The target is the KfrA N-terminal DNA-binding domain-containing protein from Xanthomonadaceae.

Target sequence: MSDPTEKKLSQALQRLIEGSPTHPKVRAKLEKRQAAGKPYGLVSFSNVALEAGVSRTLIGHVDCAYPKVRNAILKAKKASPAAETVRALRREIAELKNTQAQLITVCASLRTELDRAKARLVDLGGDPTVKRIGVNFRARPPKKPNA

Starting minibinder sequence: SSNEDIMRNALGLVKKEEKEIEKLFGKDTAPYDEVEAIREEAEKMLKNKDLSEKDVKAFLADFGDFLTELMKEMQ

Predicted structure:
């Protein structure tokens, strides 16, 4: 390792892993998030680049100039306890979005059943009394969203 | 220059994504910190009179990979 930029990046990563950032902005982020009780770690492309005093484009993509450092950052992110908390939150967000999609599907199915009920009422001869009574009639219970 | 025009368009896209990420995750989150840093990098690059094609390509790759990874993690 003779490249001074790679050395700065590697040393910055090590300081973030140890929880000992030296850059004022990275230290401020650590302090703010600890005070707010937000459980995510310091190891990220942004923080390593900021701590090293270099552009994040050197490490932030698969064809970057320093792929060994990029891979070390990714490995350290996975091992972080804060990263495990973030992954748990992301899974929870994904589950909520899936629940929203299921609700949309149920609403679409209920709309289809309503349209079919309206068509049957029209086929029964268009009795105005039947049309007014339909508000009190429940055609059938909704099916389970996952079935 | 052509490089400057590409970067101005890219900055616009980053700002749009920063707003969406703030809405979904809030400030003081890892996704927001990352996109904020990407925006700051684009702003710094646009102040550089000698903006190279190599630097523009590296930026677009960085931003593109960030979006790809974020979308995968939202699955």
């Amino acid at each position: 390792m003779s490249d001074p930029t790679e050395k700065k990046l590697s040393q910055a990563l090590q300081r973030l892993i140890e929880g000992s950032p030296t850059h004022p902005k990275v230290r401020a982020k650590l302090e703010k998030r600890q005070a707010a009780g937000k459980p995510y770690g310091l190891v990220s492309f942004s923080n390593v680049a900021l701590e090293a005093g270099v552009s994040r484009t050197l490490i932030g993509h698969v064809d970057c100039a320093y792929p060994k450092v990029r891979n070390a950052i990714l490995k350290a992110k996975k091992a972080s306890p804060a990263a495990e908390t973030v992954r748990a939150l992301r899974r929870e967000i994904a589950e909520l979005k899936n629940t929203q999609a299921q609700l949309i599907t149920v609403c679409a199915s209920l709309r289809t059943e309503l349209d079919r009920a309206k068509a049957r009422l029209v086929d029964l001869g268009g009795d105005p009394t039947v049309k007014r009574i339909g508000v009190n009639f429940r055609a059938r219970p909704p099916k389970k969203p996952n079935a | 220059s052509s490089n400057e025009d590409i970067m101005r368009n890219a900055l616009g896209l980053v700002k749009k994504e920063e707003k969406e990420i703030e809405k979904l995750f809030g400030k003081d989150t890892a996704p927001y910190d990352e996109v904020e840093a990407i925006r700051e990098e684009a702003e710094k690059m646009l102040k550089n009179k000698d903006l190279s094609e190599k630097d523009v390509k590296a930026f677009l790759a960085d931003f593109g990979d960030f979006l790809t990874e974020l979308m995968k993690e939202m699955q």

Every structure and binding effect described here is a computer prediction rather than a measurement.

The first mutant carries p.Ala30Glu, at the start of the binder's second helix, where alanine rests against the target's Tyr40. The substitution is predicted to stabilize the complex. Glutamate trades that contact for salt bridges with target Lys77 and Arg90, and the binder's Pro31 settles against Arg90 too. A long acidic side chain probably suits these basic neighbors. The mutant becomes the parent sequence, the best design so far and the basis for the next substitution.

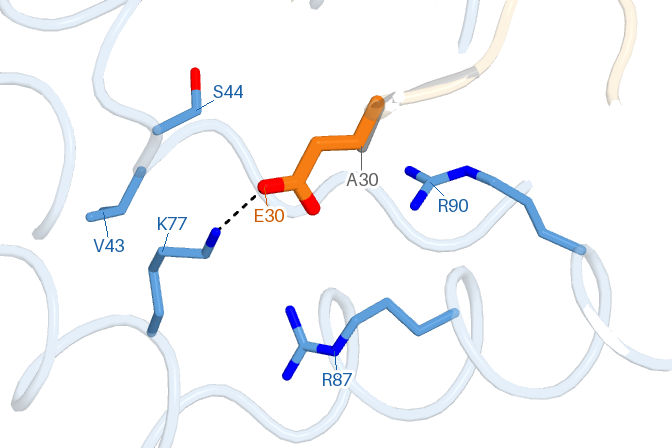
Binder substitution p.Ala30Glu near target Lys77 and Arg90, with the old side chain in gray, the new one in orange and target residues in blue. Throughout, dashed lines are the polar contacts of just the one model drawn; the discussion ignores those that don't recur across predictions.

In the adjoining loop, p.Thr29Ser replaces a threonine that only grazes the target's Arg33 and Arg90. The ranking is essentially unchanged, so threonine stays. Serine still brushes Arg33, suggesting that the extra methyl group contributes little.

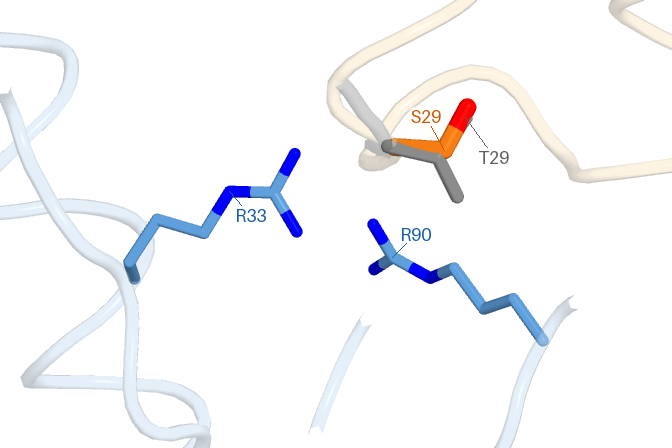
Binder substitution p.Thr29Ser beside target Arg33 and Arg90.

Next, p.Pro31Ile alters the proline lying against target Arg90. This mutant ranks lower and is set aside. Isoleucine touches the same arginine, so the contacts do not explain the drop. Proline often fits well in a helix's first turn, and its rigidity may be useful here.

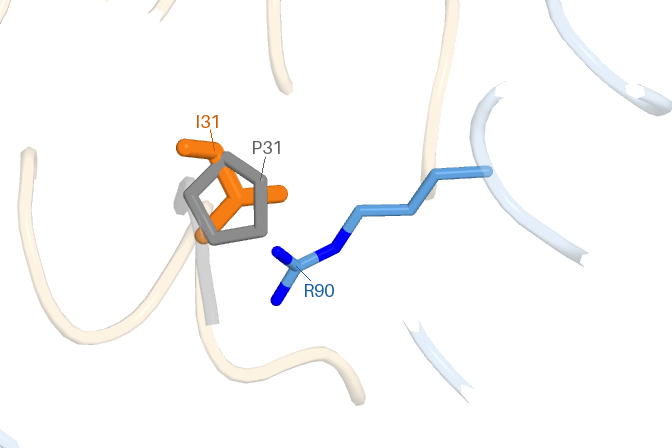
Binder substitution p.Pro31Ile with target Arg90.

Farther along the second helix, p.Glu41His replaces a glutamate that hydrogen-bonds to the target's Ser55. The change is predicted to impair binding, and glutamate is retained. The mutant cannot be placed reliably on the target, but histidine may be a poor stand-in for a flexible carboxylate that readily accepts a hydrogen bond.

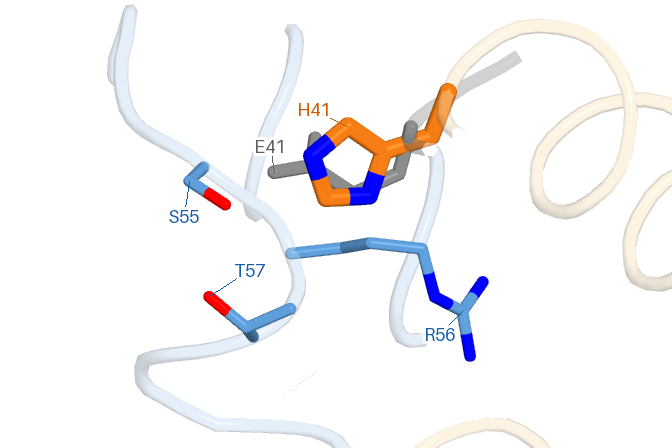
Binder substitution p.Glu41His near target Ser55, Arg56 and Thr57.

In the first helix, p.Asn9Glu puts a charge on a position with no consistent target contact. The calculation disfavors it, so the parent sequence keeps asparagine. No dependable binding arrangement emerges, and the contacts offer no explanation.

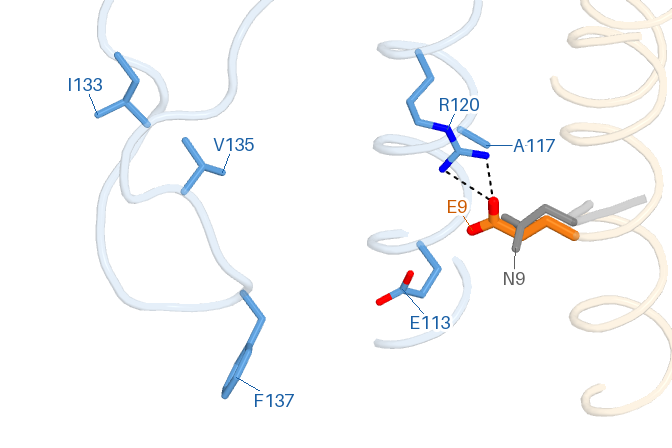
Binder substitution p.Asn9Glu with target residues including Glu113, Ala117 and Arg120.

A double mutant combines p.Gly64Val and p.Leu70Lys in the third helix. The glycine's backbone hydrogen-bonds to target Arg111, while the leucine lightly touches target Cys107. The pair ranks far worse, and neither is kept. How this mutant would sit on the target is uncertain. Valine might crowd the backbone contact, or lysine might disturb hydrophobic packing, but their effects cannot be separated.

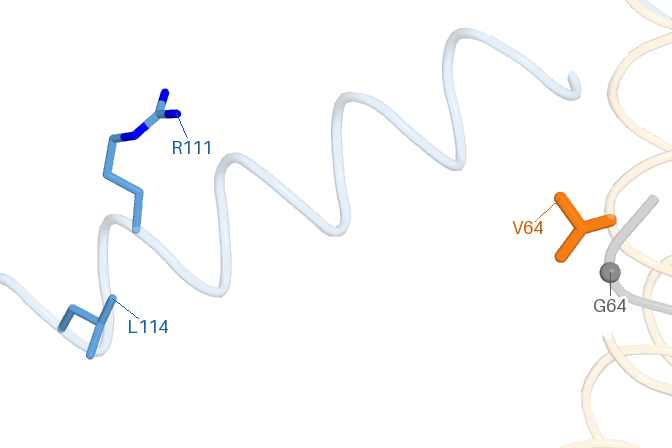
Binder substitution p.Gly64Val near target Arg111 and Leu114.

With p.Glu30Gln, a neutral amide replaces the carboxylate that pairs with target Lys77 and Arg90. This is predicted to destabilize the complex, and glutamate stays. The new contacts cannot be assigned with confidence. Because glutamine is nearly the same size but cannot form salt bridges, the negative charge is probably what matters.

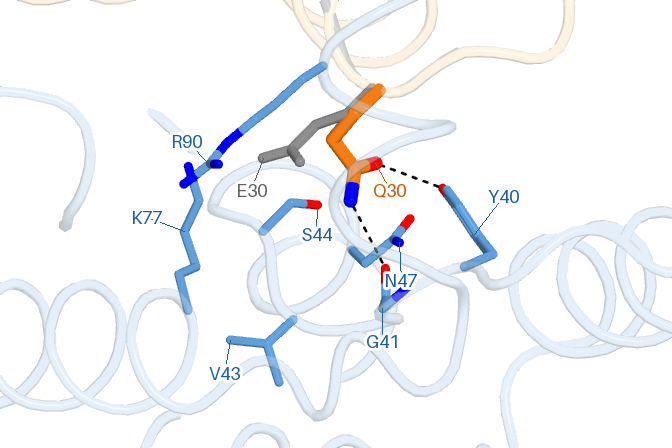
Binder substitution p.Glu30Gln among target residues including Tyr40, Ser44, Lys77 and Arg90.

The binder's Asp62, in the third helix, nestles against target Arg56, Thr57 and Gly60 and forms a salt bridge with the arginine. Changing it through p.Asp62Leu is strongly disfavored by the calculation, and the mutant is dropped. It has no trustworthy modelled placement. A bulky hydrocarbon plausibly fits badly among these polar groups, to which it can offer no hydrogen bond.

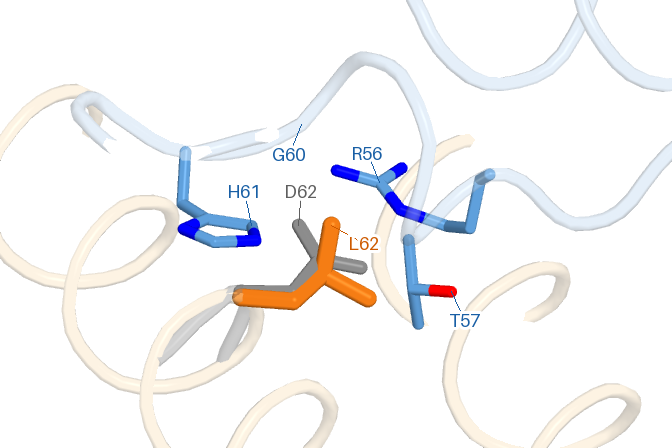
Binder substitution p.Asp62Leu, overlaid on the parent sequence's pose, with target Arg56, Thr57, Gly60 and His61.

At the same position, p.Asp62Ser exchanges the aspartate paired with target Arg56 for a small alcohol. It ranks higher and becomes the parent sequence. Serine hydrogen-bonds to Arg56 and touches target His61. The binder also shifts, bringing its Ala37 against target Ser46, while its Phe25 and Pro31 lose their packing with target Arg90. Taken with the leucine result, this suggests that compactness and polarity matter more here than charge.

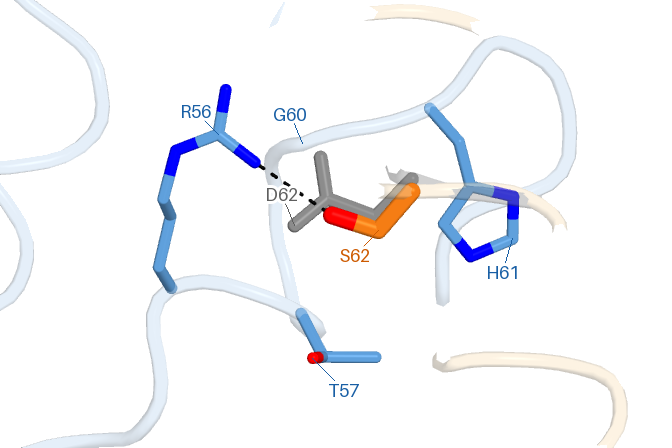
Binder substitution p.Asp62Ser with target Arg56, Thr57, Gly60 and His61.

One helical turn along, p.Asp65Thr changes an aspartate that leans on target His61 and hydrogen-bonds to the backbone of target Val62. The substitution is predicted to improve binding and is carried forward. Threonine keeps the histidine contact but loses the hydrogen bond, so the contacts alone do not account for the gain. Perhaps a neutral side chain is easier to shield from water here.

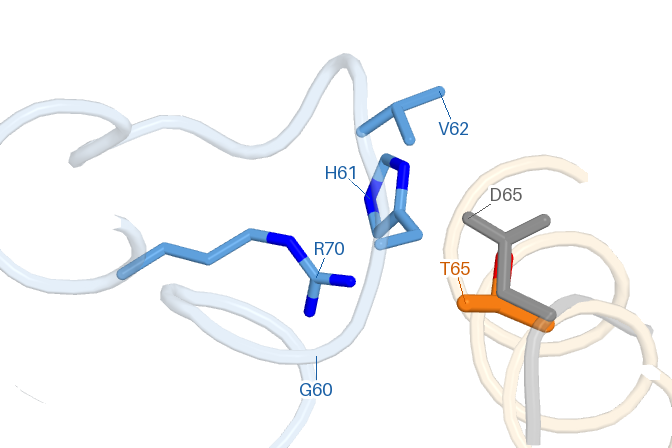
Binder substitution p.Asp65Thr beside target Gly60, His61, Val62 and Arg70.

Back in the loop, p.Asp28Ser replaces an aspartate that lies against target Lys32 and forms a salt bridge with it. The mutant ranks far lower and is discarded. The binder moves, and serine merely skims the target's Lys32, Arg33, Lys38 and Tyr40. The negative charge likely anchors the loop to this basic patch. The same exchange was favored at binder position 62, a reminder that each salt bridge has to be judged in its own surroundings.

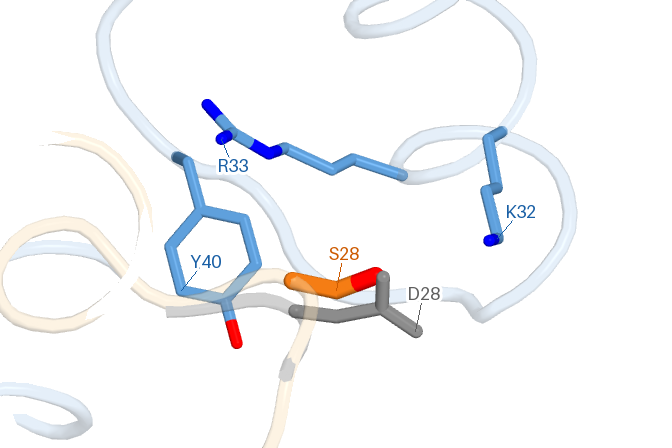
Binder substitution p.Asp28Ser near target Lys32, Arg33 and Tyr40, with the old binder overlaid on the new pose.

In the third helix, p.Ala61Asp adds a carboxylate where alanine meets target His61. It is predicted to destabilize the complex substantially, so alanine remains. Aspartate keeps the histidine contact and gains a salt bridge to target Lys118. The binder repositions, with its Ile6 reaching target Leu121 and its Leu13 and Glu17 reaching target Leu110. These added contacts do not explain the loss, though partly burying a charge or giving up a good helix former could be costly.

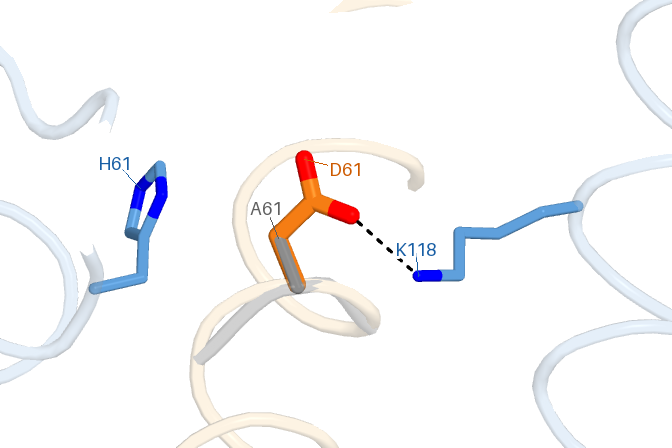
Binder substitution p.Ala61Asp near target His61 and Lys118, with the old binder overlaid on the new pose.

Another mutant pairs p.Leu24Met in the first helix with p.Met71Lys in the third. Neither original residue makes lasting contact with the target. The combination is favored by the calculation, and both substitutions enter the parent sequence. The new side chains make no lasting contact either, leaving the gain unexplained. An effect on the binder's own fold or surface is possible, and neither change can be credited alone.

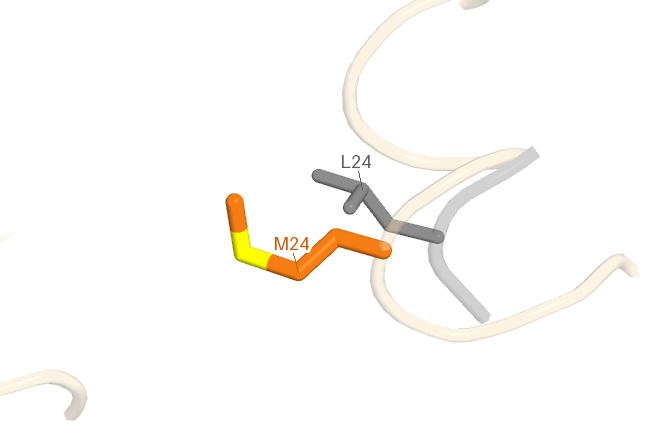
Binder substitution p.Leu24Met, with no target residue close enough to be drawn.

The substitution p.Glu30Pro revisits the glutamate that now touches target Ser44 and pairs with target Lys77. It ranks worse and is not adopted. In a shifted complex, proline rests on target Tyr40, much as the original alanine did. Alanine, glutamine and proline have each ranked below glutamate, which strengthens the case for a negative charge here.

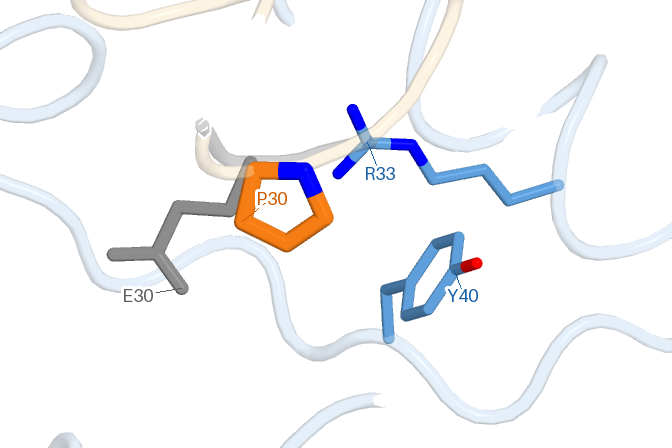
Binder substitution p.Glu30Pro near target Arg33 and Tyr40, with the old binder overlaid on the new pose.

Midway along the second helix, p.Ala37Gly removes a methyl group that now makes only glancing contact with target Ser46 and Arg56. The mutant is predicted to improve binding and takes over as the parent sequence. Glycine just brushes Ser46, but the binder resettles. Its Asp33 gains a backbone hydrogen bond to target Ser46, along with packing and a hydrogen bond to target Asn47. Meanwhile, binder Glu34 loses its hydrogen bond to target Ser44 and its packing against Ser46, and binder Ser62 comes away from target Thr57. Glycine usually weakens a helix, but here it may make room for a better fit.

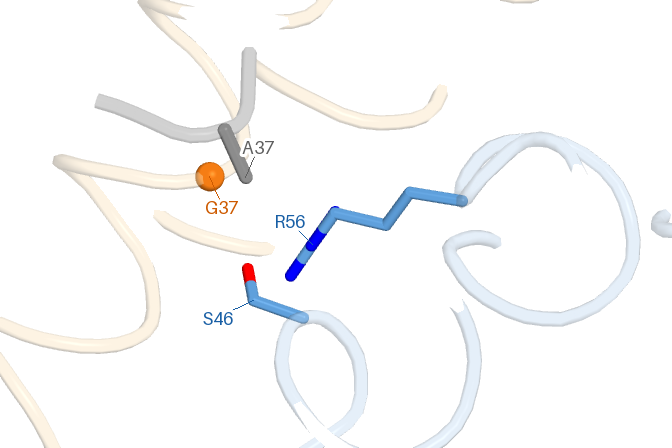
Binder substitution p.Ala37Gly beside target Ser46 and Arg56.

In the third helix, p.Glu69Arg reverses the charge of a glutamate that forms a salt bridge with target Arg70. The mutant ranks about level with the parent sequence, which is left as it is. The new arginine sits near the like charges of target Arg70 and Lys77, so the contacts would suggest a penalty. Flexible side chains and surrounding water may soften the repulsion.

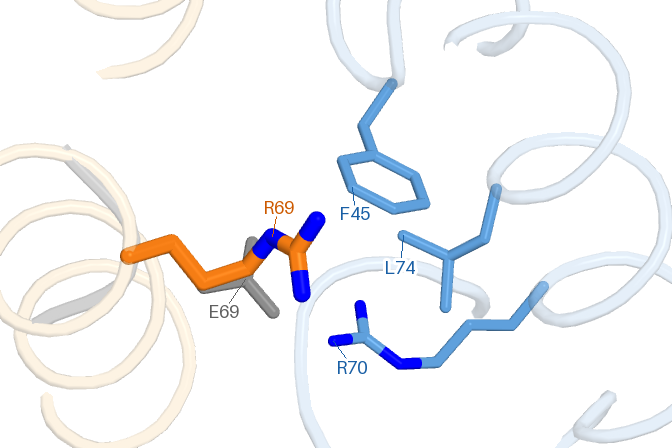
Binder substitution p.Glu69Arg with target Phe45, Arg70 and Leu74.

The best design overall carries p.Leu24Met, p.Ala30Glu, p.Ala37Gly, p.Asp62Ser, p.Asp65Thr and p.Met71Lys. It ranks far higher than the starting binder, and its interface is predicted with confidence.

Final sequence: SSNEDIMRNALGLVKKEEKEIEKMFGKDTEPYDEVEGIREEAEKMLKNKDLSEKDVKAFLASFGTFLTELKKEMQ

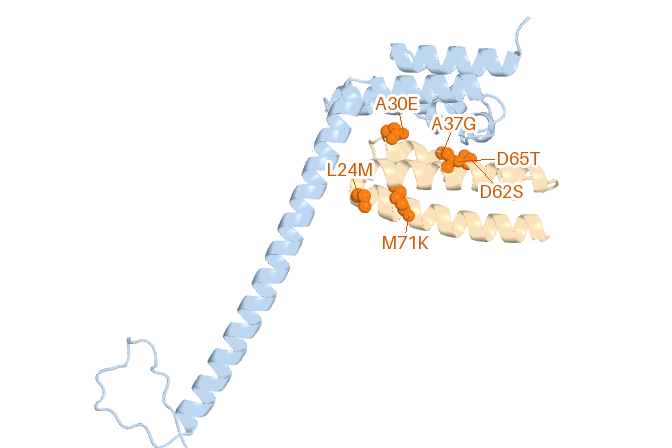
The final complex, with the target in pale blue, the binder in pale orange and side chains that differ from the start as orange spheres.

The predictions favor a binder whose loop and second helix present acidic side chains to this target's basic surface. The strongest evidence is for binder Asp28, which pairs with target Lys32 and Lys38, and binder Glu30, which pairs with target Lys77. Binder Glu41, hydrogen-bonded to target Ser55, is also preferred over histidine. The binder's Asp33 and Glu34 were never varied but look central in the model: the former engages target Lys29, Arg33, Ser46 and Asn47, and the latter target Phe45, Ser46, Arg56 and Lys77. Binder Glu36 and Glu40 extend the acidic face toward target Lys25.

Around the target's His61, the calculations prefer small, uncharged residues on the binder's third helix: alanine at 61, a hydrogen-bonding serine at 62 and threonine at 65. On the second helix they favor proline over isoleucine at 31 and glycine over alanine at 37, while positions 29 and 69 elsewhere tolerate the changes tried. The changes they disfavor are removing the charge at binder position 28 or 30, putting a bulky hydrophobic residue at 62, adding an acid at 9 or 61, and combining valine at 64 with lysine at 70. Even against so basic a surface, negative charge is predicted to help only in particular places.